# Mutating a minibinder against a RING finger protein

The target was RING finger protein nenya-like from Vespa, possibly a single domain of it.

Target sequence: MIRIERRIMDYICNRCYCTKARIDKPFRFTQCKHIFCDNCIKEVARKCVVCGFKGPISLPLVEPLPTEIASYFVPLNETLGSLRTATSLQNTQLSIILERFHEIEKIL

Starting binder sequence: NDEGLSPEQVRTVRQMAEAAFEFFQDLGMSEPSEPYMTEAFESASDSFVADLSEDEMRRWLRVFKRILRRLFEEANQ

Structure prediction before any mutation:
């Protein structure tokens, strides 16, 4: 599991904009991908105030975060770099496959 | 095992488990920890039901986890 401690400190409550979480009452991450402190999460239980999602389920942001949740807090430059690399790899693979089929067509 | 829940209560718990399953699947989390399943249940109960007793919460949670685990088992086949 990857630990991203600094990423937790870089987020804010999407309703009241506070930047601190209490140790015993962490911020929550919602199904609709929003973040609320323990006071504001009560206000969105029926409907998210940011996007209108009805009855969003939430999970606590408690370290160490599961890799799947922690990935949402990776700096955007890192995510875009990974996507660029994957795209280049897949495009190269497709080009090699197409050239091979073209060569087979010539022989047949 | 329905843990003594009525057919209507089982239907509600199944809806809660299906919502949680959708959330965990969207996150890419195929094996959520036991604490995370409990947190998802408690969060879902705030939206789906009012005023469960502690005994009801424990029974509902057991049914919720059983359904949720079955959903993941079926998805991982």
């Amino acid at each position: 599991m990857i630990r991203i401690e600094r990423r937790i400190m870089d987020y804010i409550c999407n309703r009241c904009y506070c930047t601190k979480a209490r140790i015993d009452k962490p911020f929550r991450f919602t199904q609709c991908k929003h973040i609320f402190c323990d006071n504001c999460i009560k206000e969105v239980a029926r409907k998210c105030v940011v996007c209108g999602f009805k009855g969003p389920i939430s999970l606590p942001l408690v370290e160490p975060l599961p890799t799947e949740i922690a990935s949402y807090f990776v700096p955007l430059n890192e995510t875009l770099g990974s996507l660029r690399t994957a795209t280049s790899l897949q495009n190269t693979q497709l080009s090699i496959i197409l050239e091979r089929f073209h060569e087979i067509e010539k022989i047949l | 095992n329905d843990e003594g829940l009525s057919p209507e209560q089982v239907r509600t718990v199944r809806q809660m488990a299906e919502a949680a399953f959708e959330f965990f699947q969207d996150l890419g989390m195929s094996e959520p920890s036991e604490p995370y399943m409990t947190e998802a249940f408690e969060s879902a109960s705030d939206s789906f039901v009012a005023d469960l007793s502690e005994d009801e919460m424990r029974r509902w949670l057991r049914v919720f986890k059983r359904i949720l685990r079955r959903l993941f088992e079926e998805a991982n086949q």

All structures and binding outcomes here were predicted, not measured.

## 1. Leu27, Gly28 and Glu39

The first design changed binder Leu27 to Phe, Gly28 to Asn and Glu39 to Lys. Leu27 had packed against target Tyr72, Gly28 had grazed target Glu68, and Glu39 had formed a salt bridge with target Arg28 beside Pro60. Predicted affinity was far lower than for the starting baseline, and no reliable pose emerged. Lysine may have repelled the arginine, or the larger residues may have fitted poorly.

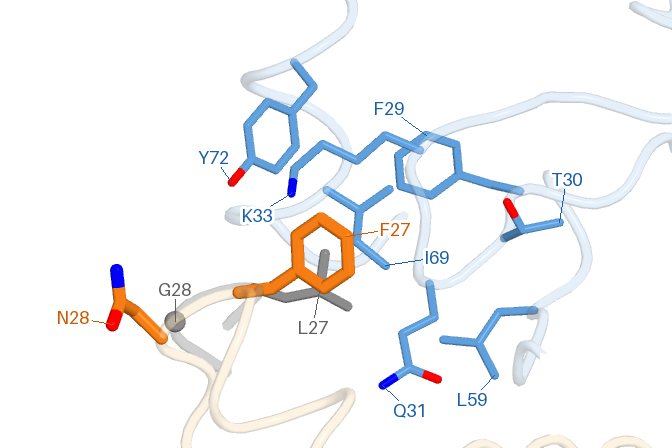
Leu27 to Phe and Gly28 to Asn near target Lys33, Ile69 and Tyr72, with old side chains gray, new ones orange and target residues blue. Each close-up shows one of several predicted models, with close polar atoms joined by dashes; the description keeps to bonds found in a majority of the models.

## 2. Ala20, Phe23 and Ala40

Ala20 became Phe, Phe23 became Arg and Ala40 became Leu. Phe23, in the binder's first helix, had nestled among target Thr30, Gln31, Ile57, Ser58 and Leu59, while both alanines skimmed that patch. The design was predicted to bind much worse and could not be placed confidently. Burying a charge or crowding the partly hydrophobic patch could explain this.

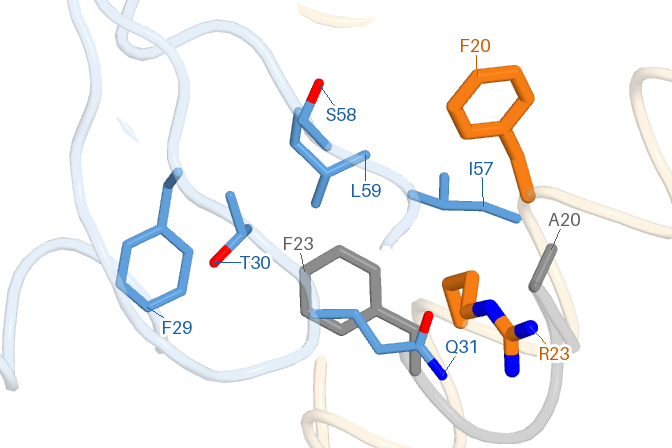
Phe23 to Arg and Ala20 to Phe beside target Gln31, Ile57 and Leu59.

## 3. Phe23, Phe24 and Leu27

This design changed Phe23 to Met, Phe24 to Trp and Leu27 to Ile. The old residues had touched the target's Ile57 patch, Leu59 and Tyr72, respectively. The modelled interface deteriorated sharply. Met23 missed target Thr30 and Ser58, Trp24 made no lasting contact, and Ile27 shifted toward target Phe29 and Gln31. Binder Asp26 also lost its salt bridge to target Lys33. Shape apparently mattered as well as hydrophobicity.

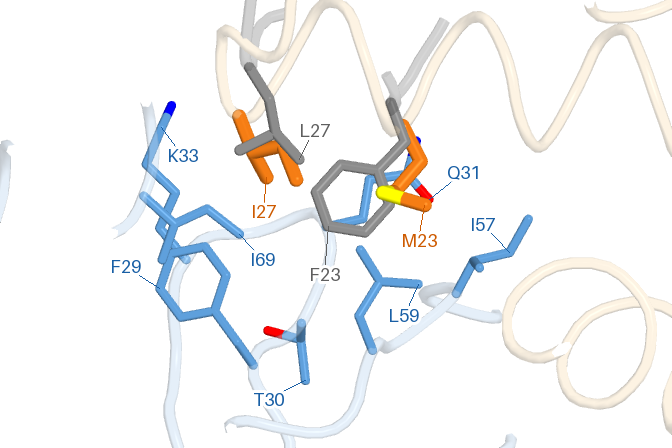
Phe23 to Met and Leu27 to Ile near target Phe29, Gln31 and Leu59.

## 4. Phe23, Glu39 and Ser47

Phe23 to Val was combined with Glu39 to Gln and Ser47 to Thr. These replaced the ring, the partner of target Arg28 and a second-helix serine hydrogen-bonded to target Ala45's backbone. Predicted affinity was far lower, with no trustworthy pose. Valine was probably too short to replace the ring, though the other mutations may have contributed.

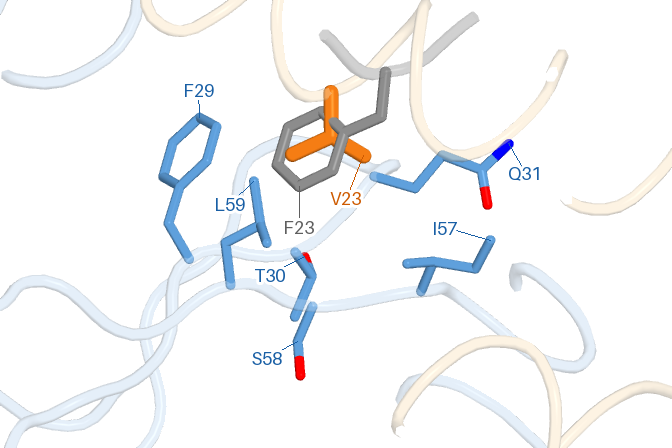
Phe23 to Val among target Thr30, Gln31, Ile57 and Leu59.

## 5. Ala20, Phe23 and Met29

Next came Ala20 to Phe, Phe23 to Thr and Met29 to His. Ala20 and Phe23 had met target Ile57, while the loop residue Met29 lay against target Pro66, Glu68 and Ile69. The design was predicted to bind far worse, and its placement was uncertain. Making two hydrophobic contact residues more polar plausibly weakened the packing.

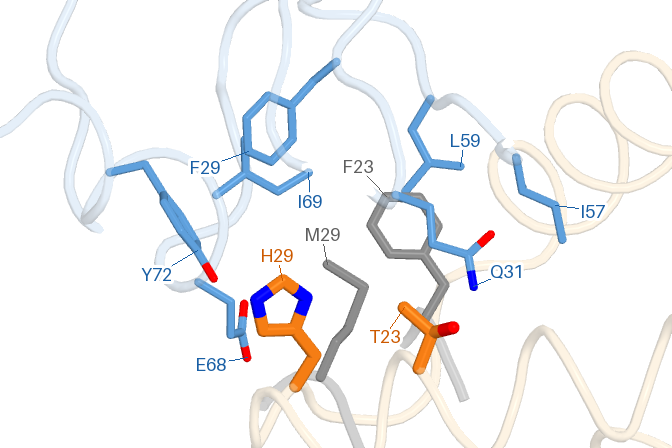
Phe23 to Thr and Met29 to His, overlaid on the baseline pose near target Ile57, Leu59 and Ile69.

## 6. Glu3, Val13 and Pro35

The mutations were Glu3 to Ala, Val13 to Ala and Pro35 to Tyr, at positions without stable target contact. The modelled interface improved, and all three were carried into a new baseline. Tyr35, in the second helix, packed against target Pro60, as did binder Tyr36, while the alanines stayed clear. Aromatic rings stack well on proline, making Tyr35 a plausible but unproven contributor.

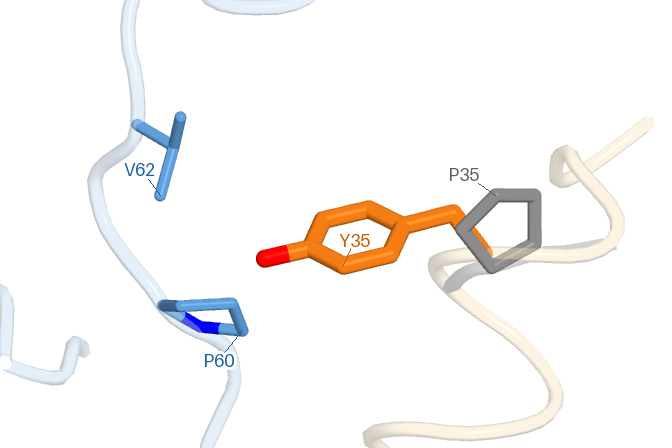
Pro35 to Tyr beside target Pro60 and Val62.

## 7. Ala19, Ser45 and Leu61

Ala19 changed to Ser, Ser45 to Val and Leu61 to Gly. Only Ala19 had reached the target, brushing Gln31 and Ile57. Predicted affinity was higher, so the baseline took on all three mutations.

Ser19 hydrogen-bonded to target Gln31 through both backbone and side chain, and packed against Ile57. Binder Ser47 gained contact with target Gly55 and a hydrogen bond to Pro56's backbone, although binder Tyr36 lost its bond to target Pro60 and its contact with Ile69. A small hydroxyl may suit this polar edge, but Val45 and Gly61, still clear of the target, could have acted indirectly.

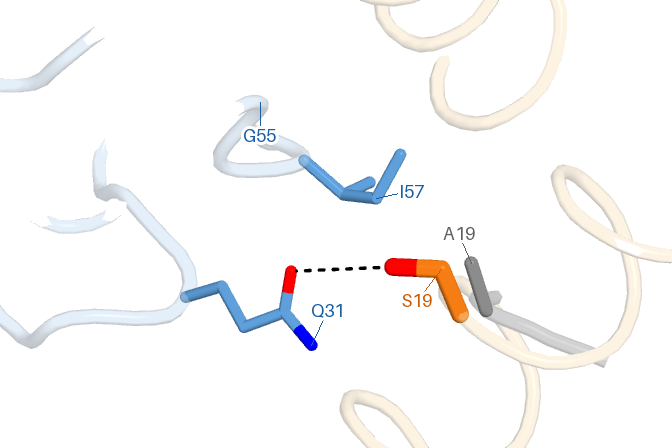
Ala19 to Ser near target Gln31, Gly55 and Ile57.

## 8. Phe23, Tyr35 and Ser47

This design changed Phe23 to His, Tyr35 to Val and Ser47 to Val. Phe23's patch now included target Phe29, Tyr35 rested on target Pro60, and Ser47 bonded to the target backbone. The result was a much lower predicted affinity. His23 kept most of the packing and hydrogen-bonded to target Phe29's backbone, but Val35 lost contact and Val47 offered only packing. Histidine's polarity or those losses could have been responsible.

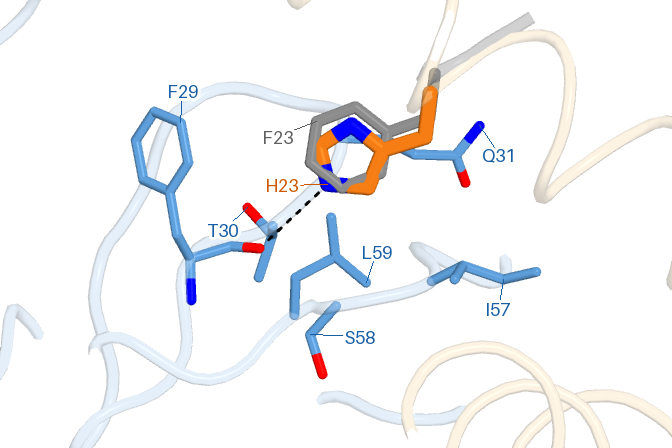
Phe23 to His among target Phe29, Gln31, Ile57 and Leu59.

## 9. Asp2, Glu8 and Glu73

Asp2 became Asn, Glu8 became Arg and Glu73 became Arg. None had engaged the target consistently. Predicted affinity was essentially unchanged, and the baseline stayed. The replacements also remained outside the interface, which probably explains why the added positive charge mattered little.

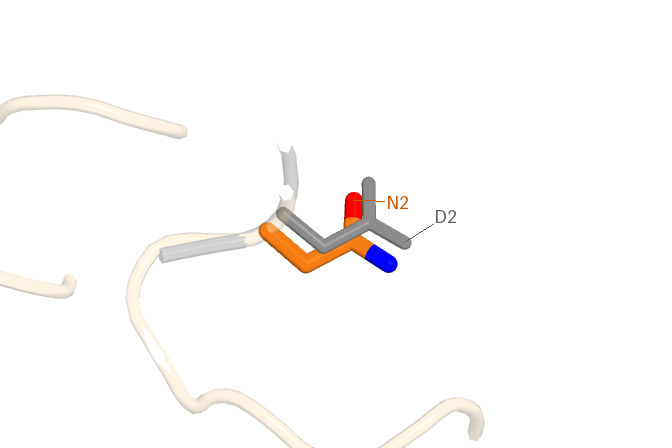
Asp2 to Asn, with no target residue close enough to draw.

## 10. Ser19, Gly28 and Asp46

Here the mutations were Ser19 to Gly, Gly28 to His and Asp46 to Asn. Ser19 had engaged target Gln31 and Ile57, Gly28 had grazed target Glu68, and Asp46's backbone had bonded to target Arg46. The modelled interface deteriorated greatly. Gly19 kept only its backbone bond, Asn46 merely brushed target Ala45, and His28 added no contact. The lost hydrogen bonds may have hurt, as may glycine's tendency to loosen helices.

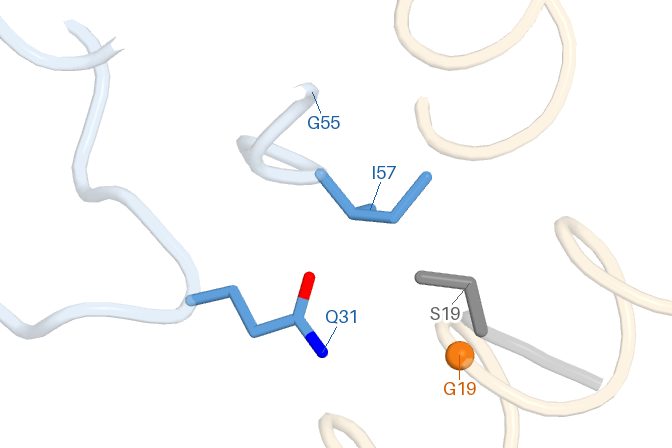
Ser19 to Gly near target Gln31 and Ile57.

## 11. Phe48, Ala50 and Glu73

Phe48 to Tyr accompanied Ala50 to Gly and Glu73 to Arg. Phe48 had lightly touched target Gly55 and Ile57, Ala50 had skimmed target Arg46, and Glu73 lay outside the interface. The design was predicted to bind about as well as the baseline, which was retained. Tyr48 and Gly50 stayed peripheral, and target Ile57 exchanged contact with binder Ser19 for Ala44, perhaps an even trade.

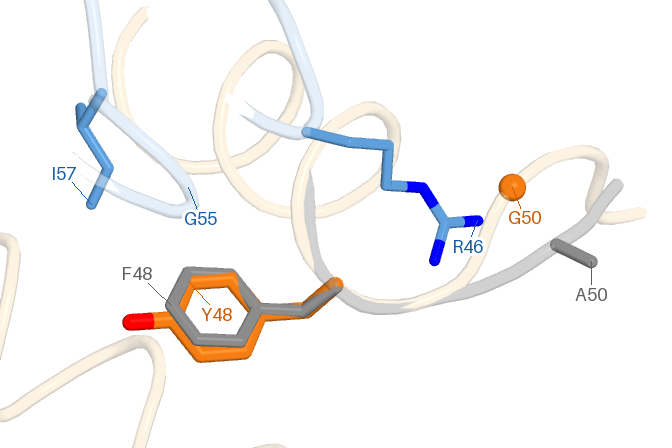
Phe48 to Tyr and Ala50 to Gly near target Arg46, Gly55 and Ile57.

## 12. Ser19, Phe23 and Ser47

Ser19 became Val, Phe23 became Met and Ser47 became Leu. The serines had hydrogen-bonded to target Gln31 and the target backbone, flanking the ring's patch. Predicted affinity was far lower. All three replacements packed against target Ile57, but those hydrogen bonds vanished and Met23 missed target Phe29 and Thr30. Binder Ser43 also lost its side-chain bond to target Ser58. Hydrophobic contact seemingly could not compensate.

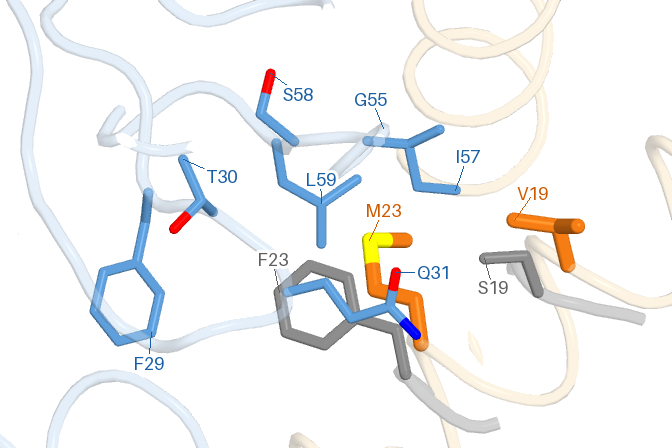
Phe23 to Met and Ser19 to Val near target Gln31, Ile57 and Leu59.

## 13. Glu22, Glu39 and Ala40

This design changed Glu22 to Gln, Glu39 to Tyr and Ala40 to Ser. Glu39 had paired with target Arg28, while Glu22 and Ala40 brushed the target near Gln31 and Ser58, respectively. Predicted affinity barely moved, so the baseline stood. Gln22 and Ser40 remained marginal. Tyr39 gave up the salt bridge but stayed on target Pro60, which binder Tyr35 and Tyr36 left. The bridge thus looked dispensable, perhaps because another ring covered the proline.

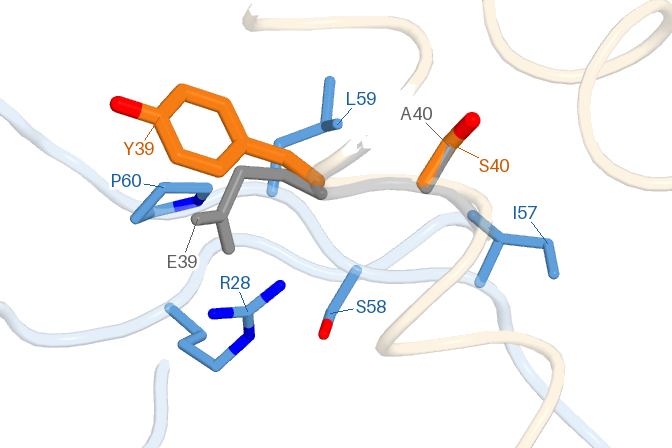
Glu39 to Tyr and Ala40 to Ser near target Arg28, Ser58 and Pro60.

## 14. Glu22, Phe23 and Asp46

Glu22 to Val came with Phe23 to Gln and Asp46 to Glu. The originals had, respectively, grazed target Gln31, filled the adjoining patch and bonded to target Arg46. The design was predicted to bind much worse. Val22 stayed marginal and Glu46 lost the backbone bond. Gln23 bonded to target Ile57's backbone but missed Phe29, Thr30 and Ser58, probably a poor exchange for broad aromatic packing.

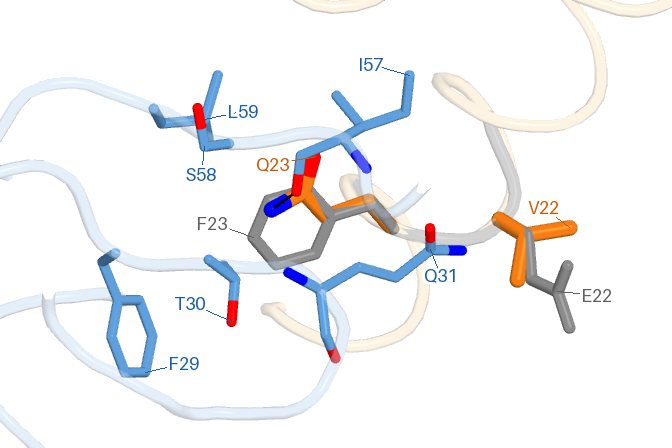
Phe23 to Gln and Glu22 to Val near target Gln31, Ile57 and Leu59.

## 15. Phe23, Asp26 and Ser47

Phe23 changed to Leu, Asp26 to Ser and Ser47 to Asp. Besides the ring's packing, these positions had supplied a salt bridge to target Lys33 and bonds to the target backbone. The modelled interface deteriorated severely. Leu23 reached only target Gln31, Ile57 and Leu59, and Ser26 offered a hydrogen bond in place of the bridge. Asp47 lost the backbone bonds, likely because a carboxylate cannot donate to carbonyl oxygens.

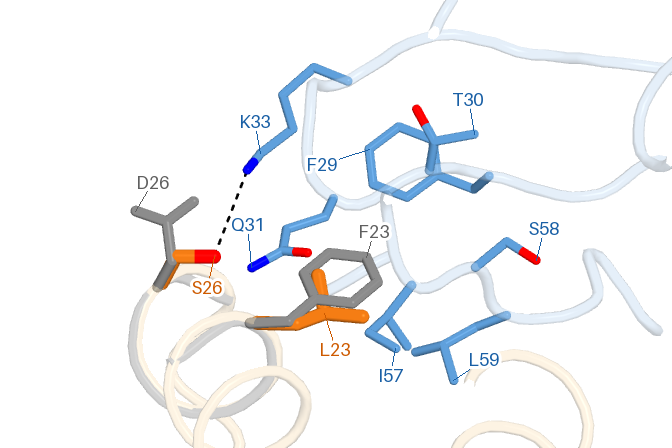
Phe23 to Leu and Asp26 to Ser near target Gln31, Lys33 and Leu59.

## 16. Phe23, Glu39 and Phe48

Phe23 to Leu was joined by Glu39 to Arg and Phe48 to Tyr. The old residues had covered the target's Ile57 patch, paired with its Arg28 and brushed its Gly55. Predicted affinity was far lower. Leu23 again covered less of the patch, and Arg39 traded the salt bridge for a backbone bond. Since Tyr48 and loss of that bridge had been tolerated before, the missing ring or charge repulsion seemed the likelier cause.

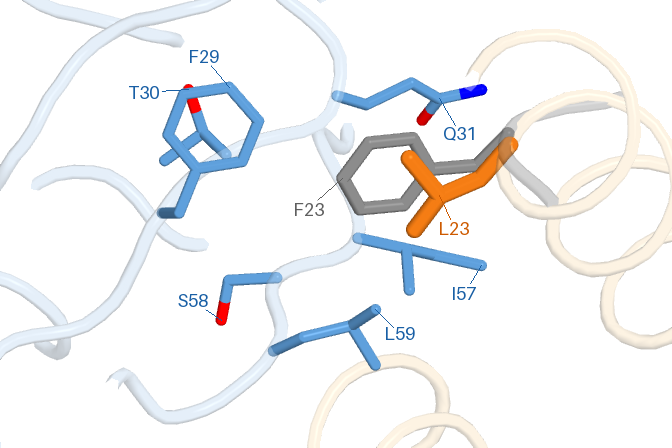
Phe23 to Leu among target Phe29, Gln31, Ile57 and Leu59.

## What the target wants

Design 7 was the best overall. It carried Glu3 to Ala, Val13 to Ala, Ala19 to Ser, Pro35 to Tyr, Ser45 to Val and Leu61 to Gly. It had a confidently modelled interface and was predicted to bind far better than the start.

Final sequence: NDAGLSPEQVRTARQMAESAFEFFQDLGMSEPSEYYMTEAFESAVDSFVADLSEDEMRRWGRVFKRILRRLFEEANQ

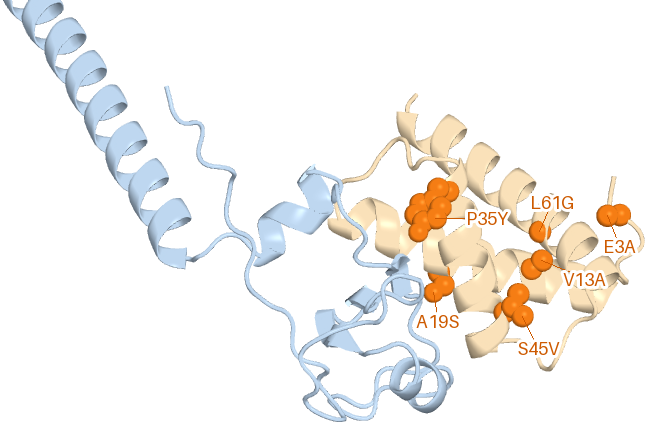
The final complex, with the target pale blue, the binder pale orange and the mutated side chains as orange spheres.

The predictions favor Phe at binder position 23, spanning target Phe29 to Gln31 and Ile57 to Leu59. Every design replacing it fared far worse, although it was never mutated alone. Hydrophobic Phe24, Leu27 and Met29 extended the packing across target Leu59, Tyr72 and Ile69, and aromatic rings on the second helix suited target Pro60.

Around this center, the models favor small hydrogen-bonding residues: binder Ser19 at target Gln31, Ser43 at target Ser58, and Ser47 at the backbone of target Ala45 and Pro56. They also favor keeping binder Asp26 opposite target Lys33 and Asp46 beside target Arg46, while position 39 accepted Glu or Tyr.

With the caveat that mutations always came in groups, the predictions argue against aliphatic or polar replacements for Phe23, hydrophobic replacements for Ser19 or Ser47, bulk at position 20 and positive charge facing target Arg28.